# A minibinder against cilia and flagella associated protein 20

The starting design is a 78-residue minibinder that lays its third strand along a strand of its target, cilia and flagella associated protein 20. All structures and binding effects described here are predicted by computation, and none is measured.

Target sequence: MFKNTFQSGFLSILYSIGSKPLQIWDKKVRNGHIKRITDNDIHSLVLEVEGTNVSTTYITCPADPKKTLGIKLPFLVMIIKNLKKYFTFEVQVLDDKNVRRRFRASNYQSTTRVKPFICTMPMRLDDGWNQIQFNLSDFTRRAYGTNYIETLRVQIHANCRIRRVYFSDRLYAEDELPAEFKLYLPVQNQKAKQNKVCKRL

Starting binder sequence: LSEEERRAVEEARAFFERFGGKDFDVDIVSGAEFRRRFGFDDPRLRNPNVYVVYARLRPEPPGAPPFYAAILEREESQ

In silico complex, binder last:
């Protein structure tokens, strides 16, 4: 009963037009920037994470390195624009063997490599805006033969623009989401629909 | 609030206090009211036995959606 409160519904950890989009994040910047800008494709504010070295410019959640998220919802969804540069993100999870597993996806990785504590995998972004859907339970089972318990940390590196990052207990259809979760407002959606690509990792 | 509902609100509050203080509000509404207020069309929200525990930032722009919502079903009465 107690644990089920966080097993249902959704949790948004970043929304680019929110009042404080990085409230629970820390940021590191070297030879780059992390700033809120207007994106020309959607005519709306987005968070840009850009740097010459993907490893040294990033945002990380939670902000305190000694803390963990504890999010049990199994779907991680990110609305991210491809900047035609190197891009990486990581999610760290806890499995039912009490092992912390890190999943790292990048557009410059050619093959999946599974090591005891880190799984690195390729991820190609299409041009423009992408919806990335990551089934953490499925990946934990496939990579390690173990059950997903919870997400400990999300880290998003250069180079991308971010609209929203959220967790959910299921994947929502487009018509189930309020306008604030969609990439485009309903009146403007037809001009931008061709740039949206849904990817499941 | 019932004991089940109070527990759910307390659990949500304790979880989010880990992330940097008390600039949020936790509320509880029916599934129908949540759908009406925030425009989510999740089929579970049409069940009259469902309630939603949700959280919003303080201060929050008018009309801003919650950053968290748990869709919960009440235990059947005895």

Binder Phe67 and Ala69 form backbone hydrogen bonds with target Ser12 and Phe10. On one flank, binder helix 1 covers a hydrophobic patch around target Leu11. On the other, binder Phe34 and Phe40 meet target Phe10, while binder Asp42 and Arg44 form salt bridges with target Arg170 and Asp169, respectively.

Each candidate carries substitutions in the binder and is compared with the parent sequence, the best design up to that point.

## Helix 1, its adjoining loop and strand 3

With p.Gly21Phe, predicted affinity rises sharply. The loop glycine makes no lasting contact, whereas the phenylalanine ring rests against target Ile24, and the backbone of binder Lys22 gains a hydrogen bond to target Gln23. Burial of more nonpolar surface probably explains the gain. This candidate becomes the parent sequence.

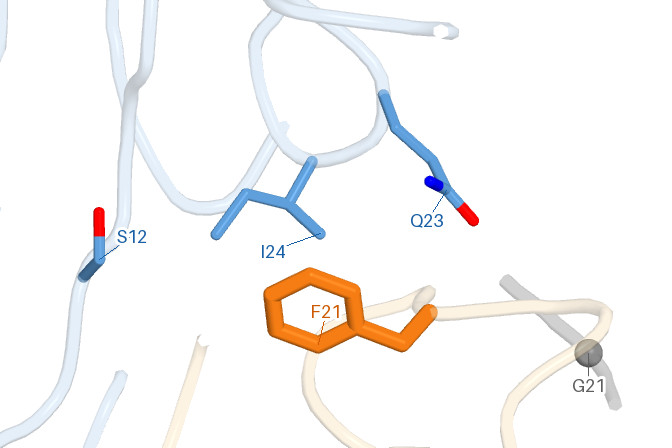
The p.Gly21Phe site beside target Ser12, Gln23 and Ile24, with the old binder overlaid on the new pose, the old residue gray, the new orange and target residues blue. Each close-up shows one of several predicted models, with close polar atoms joined by dashes; a bond that most other predictions lack is treated as absent in the text.

Combining p.Ala8Glu and p.Gly20Glu makes predicted affinity fall. In helix 1, position 8 goes from no steady contact to grazing target Asn4 and Thr5. Loop position 20 trades faint contact with target Gln23 and Ile24 for a salt bridge to target Lys67, but also approaches target Asp64. Charge repulsion or the loss of glycine's flexibility may outweigh the bridge, although neither substitution is tested alone.

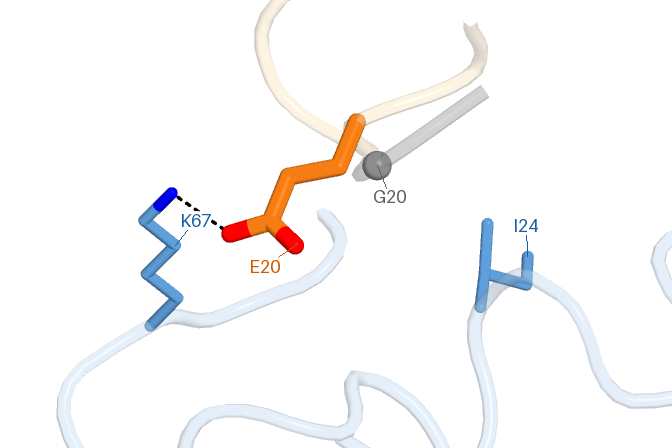
The p.Gly20Glu site with target Ile24 and Lys67.

Predicted affinity falls steeply with p.Ala70Leu, in strand 3. Alanine only brushes target Ser8; leucine presses against target Gln7 and Ser8, while binder Phe15 loses contact with target Gly70. The larger side chain may crowd the paired strands.

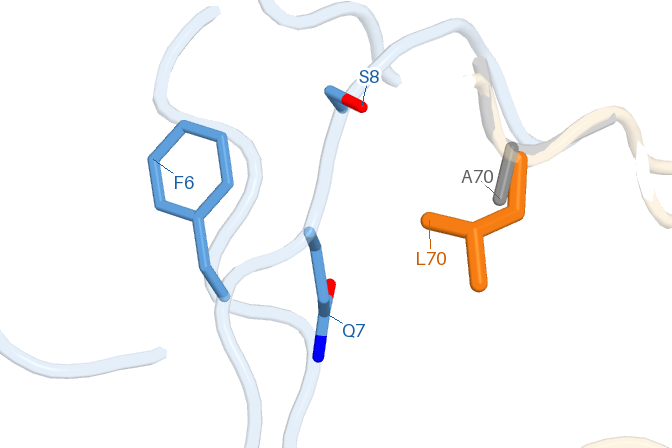
The p.Ala70Leu site with target Phe6, Gln7 and Ser8.

For p.Phe16Leu, in helix 1, predicted affinity rises. Leucine makes less contact with target Leu11 than the ring does, but binder Phe15 moves from target Gly70 to Leu11, and binder Glu11 reaches target Phe6. A smaller residue seems to let the helix settle more favorably. The substitution is carried forward.

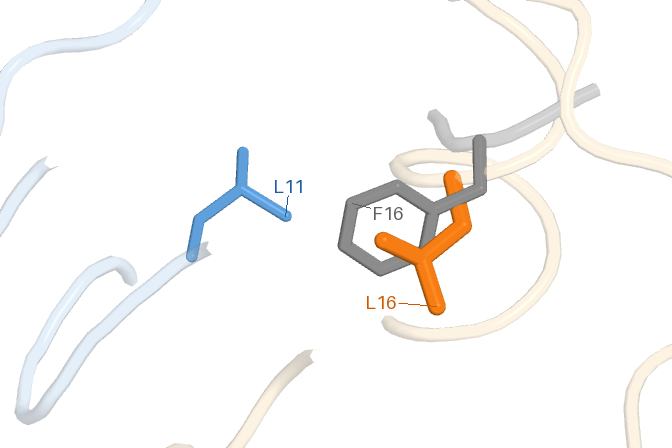
The p.Phe16Leu site with target Leu11.

## The charged loop and the target's N-terminal segment

The loop substitution p.Arg44Glu brings a large fall in predicted affinity. Arginine pairs with target Asp169, despite lying near the positive target Arg170. Glutamate forfeits that salt bridge and merely skims target Ser8, which suggests that the bridge is worth more than relief from the neighboring like charge.

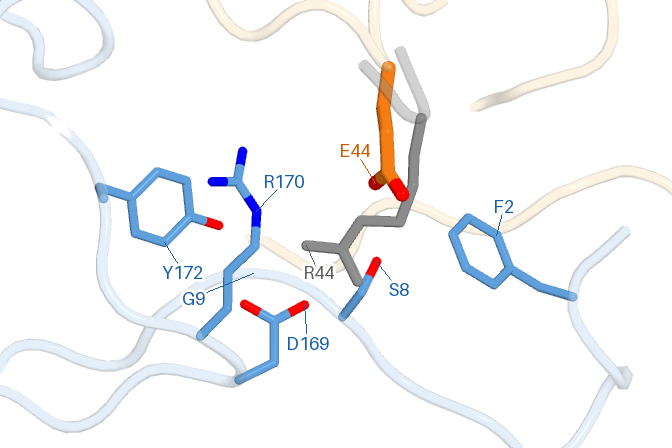
The p.Arg44Glu site with target Ser8, Asp169, Arg170 and Tyr172.

With p.Phe15Met, predicted affinity is essentially unchanged. The helix 1 phenylalanine lies against target Gln7 and Leu11, whereas methionine lies against target Phe6 and Gln7. One hydrophobic contact apparently compensates for another, and the parent sequence keeps phenylalanine.

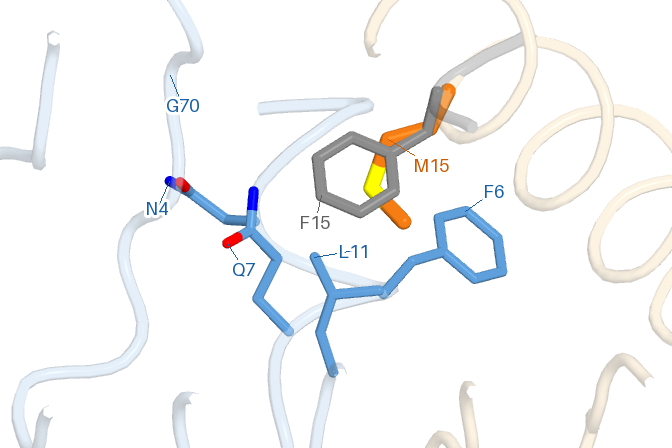
The p.Phe15Met site with target Phe6, Gln7 and Leu11.

Predicted affinity falls with p.Ala70Val. The strand alanine now touches target Phe6, and valine extends that contact to target Gln7 and Ser8. However, binder Glu11, Phe15 and Phe19 lose their respective contacts with target Phe6, Gln7 and Ile24. As with leucine, added bulk here appears to come at the expense of helix 1.

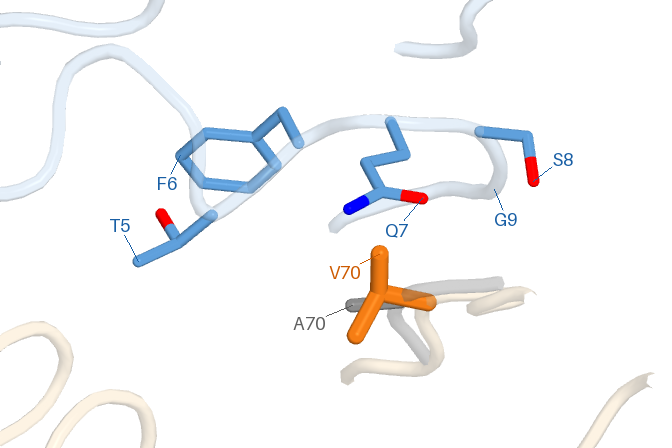
The p.Ala70Val site with target Phe6, Gln7 and Ser8.

## Loops facing target Asp169 to Phe181

The substitution p.Pro65Ala leaves predicted affinity about level. Alanine preserves proline's contact with target Glu180, adds a backbone hydrogen bond to it and reaches target Pro178. Greater loop flexibility may offset these additions. Proline stays.

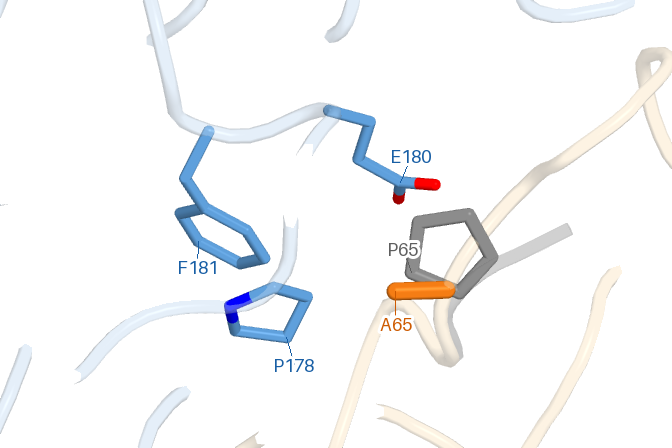
The p.Pro65Ala site with target Pro178, Glu180 and Phe181.

For p.Phe40Asp, predicted affinity falls sharply. The parent's loop phenylalanine nestles among target Phe10, Pro178 and Phe181. The candidate cannot be placed reliably on the target, so its contacts are unknown, but a short, charged side chain is probably a poor match for this hydrophobic cluster.

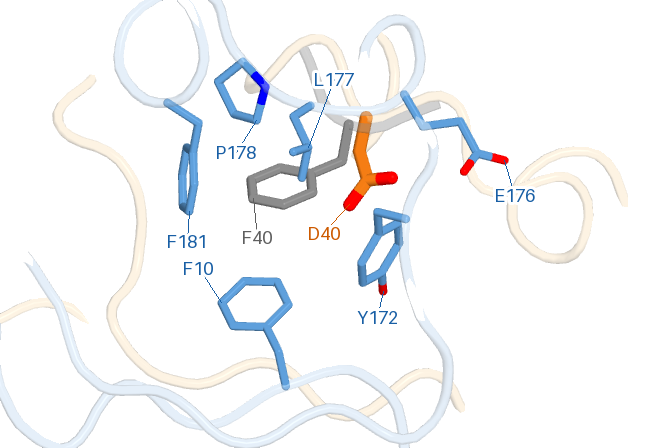
The p.Phe40Asp candidate overlaid on the parent's pose, with target Phe10, Pro178 and Phe181.

With p.Arg44Ser, predicted affinity drops a long way. Serine holds no stable contact with the target, and the salt bridge to target Asp169 disappears. Since a neutral replacement and an acidic one both cost heavily, losing arginine's interactions is the likely common cause.

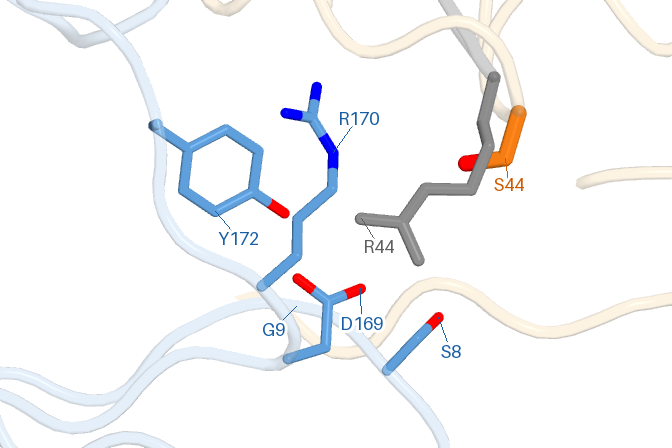
The p.Arg44Ser site with target Asp169, Arg170 and Tyr172.

## The helices and the surrounding loops

Predicted affinity holds steady with p.Ala14Val. Neither residue engages the target from this helix 1 position, which plausibly explains the indifference. The parent sequence retains alanine.

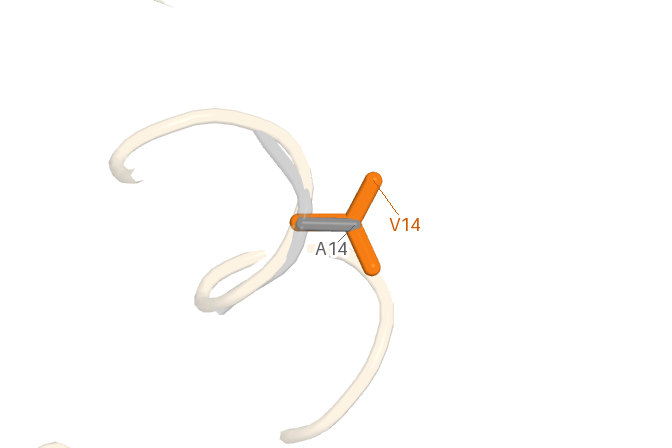
The p.Ala14Val site, with no target residue near enough to show.

In helix 2, p.Phe34Trp produces a large fall in predicted affinity. Both rings contact target Phe10, but with tryptophan binder Asp41 loses its backbone hydrogen bond to target Glu176. Binder Asp42 and Ile71 also lose their close fit against target Tyr172 and Gly9. The larger indole may push the surrounding interface out of position.

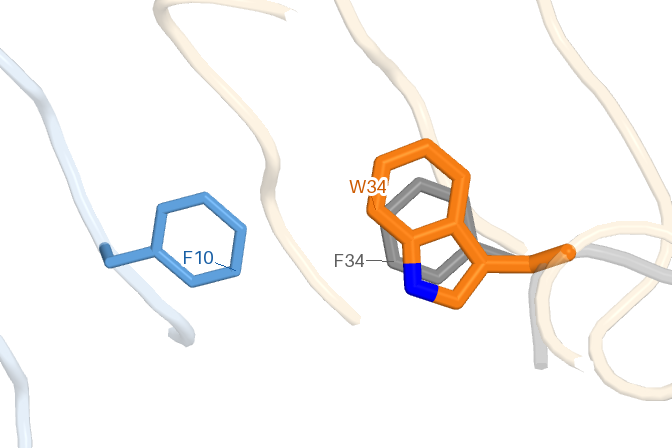
The p.Phe34Trp site with target Phe10.

Together, p.Asp41Arg and p.Leu57Asn make no appreciable difference to predicted affinity. Loop position 41 keeps its backbone hydrogen bond to target Glu176, and arginine also leans against that residue. In strand 2, asparagine turns a glancing contact with target Gln23 into a hydrogen bond. Binder Glu11 and Leu72 meanwhile lose touch with target Phe6, so gains and losses may cancel. Neither substitution is kept.

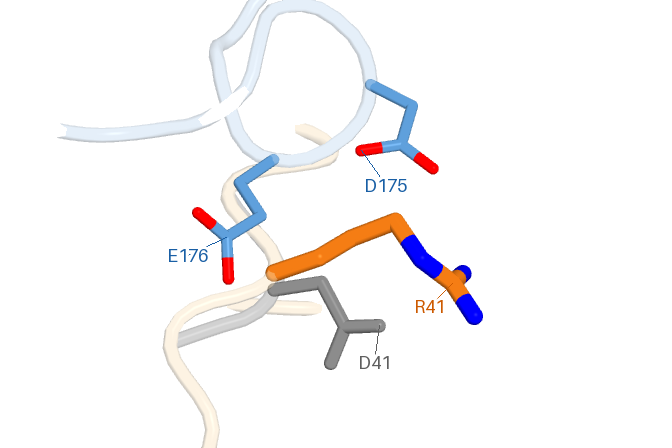
The p.Asp41Arg site with target Asp175 and Glu176.

When p.Phe19Leu accompanies p.Pro59Asp, predicted affinity rises. In helix 1, leucine keeps the ring's contacts with target Leu11, Leu69 and Ile71 but gives up target Ile24. Loop position 59 stays at the fringe of target Ser19 and, as aspartate, also approaches target Lys20. A better aliphatic fit or weak charge attraction could contribute, but the contacts do not settle which substitution matters. Both enter the parent sequence.

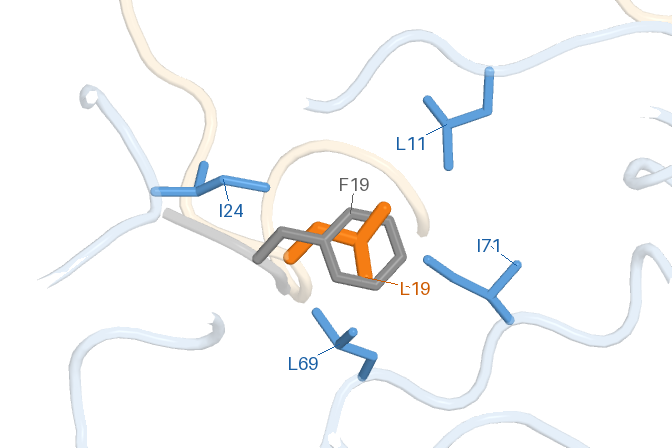
The p.Phe19Leu site with target Leu11, Ile24, Leu69 and Ile71.

With p.Ala12Tyr and p.Glu60His, predicted affinity falls. In helix 1, alanine scarcely reaches target Phe6, whereas tyrosine lies against it and hydrogen bonds to the backbone of target Thr5 and Phe6. Loop position 60 goes from skirting target Gly18 and Ser19 to closer contact with Gly18. Elsewhere, binder Ala70 loses target Phe6, and binder Phe40 exchanges target Tyr172 for Phe181. The new contacts may displace better ones, though neither substitution can be blamed alone. The pair is set aside.

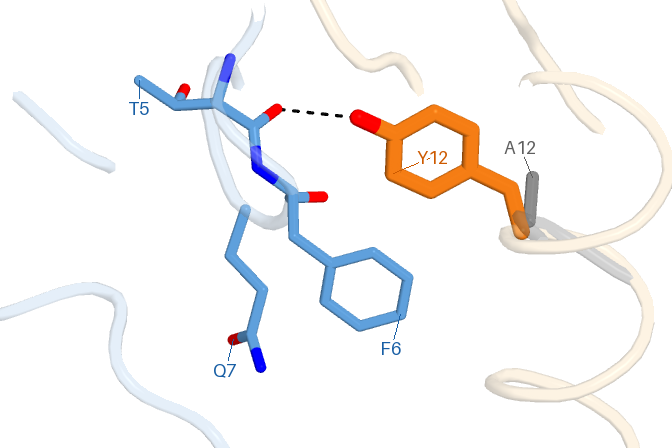
The p.Ala12Tyr site with target Thr5, Phe6 and Gln7.

## The interface as a whole

The best design carries p.Phe16Leu, p.Phe19Leu, p.Gly21Phe and p.Pro59Asp. Its predicted affinity is far above that of the starting design, and its interface is modelled with confidence.

Final binder sequence: LSEEERRAVEEARAFLERLGFKDFDVDIVSGAEFRRRFGFDDPRLRNPNVYVVYARLRDEPPGAPPFYAAILEREESQ

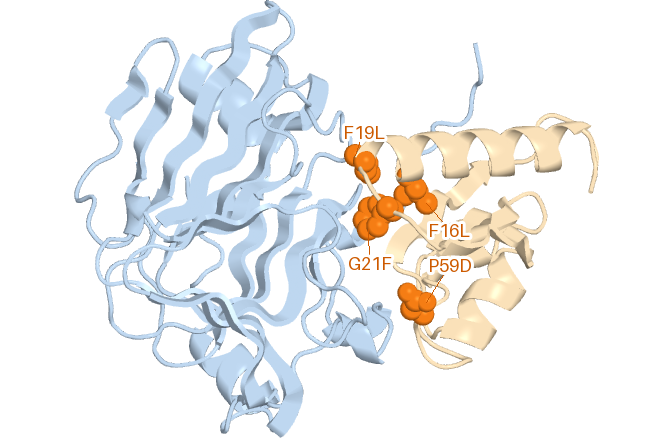
The final complex, with the target pale blue, the binder pale orange and side chains that differ from the start as orange spheres.

The predictions favor a binder whose residues 67, 69 and 71 pair through the backbone with target Ser12, Phe10 and Ser8, with a small alanine at binder position 70. On one flank, they favor hydrophobic cover for target Leu11 and Ile24: phenylalanine or methionine at binder position 15, leucine at 16 and phenylalanine at 21. Binder Leu19 and Asp59 are supported only as a pair. On the other flank, they favor phenylalanines at binder positions 34 and 40 around target Phe10, and arginine at 44 to reach target Asp169.

The changes to avoid, on these predictions, are extra bulk at binder positions 34 and 70, an acidic residue at 40 and loss of the salt bridge at 44. Added contacts offer no assurance of higher predicted affinity, especially when they disturb those already in place.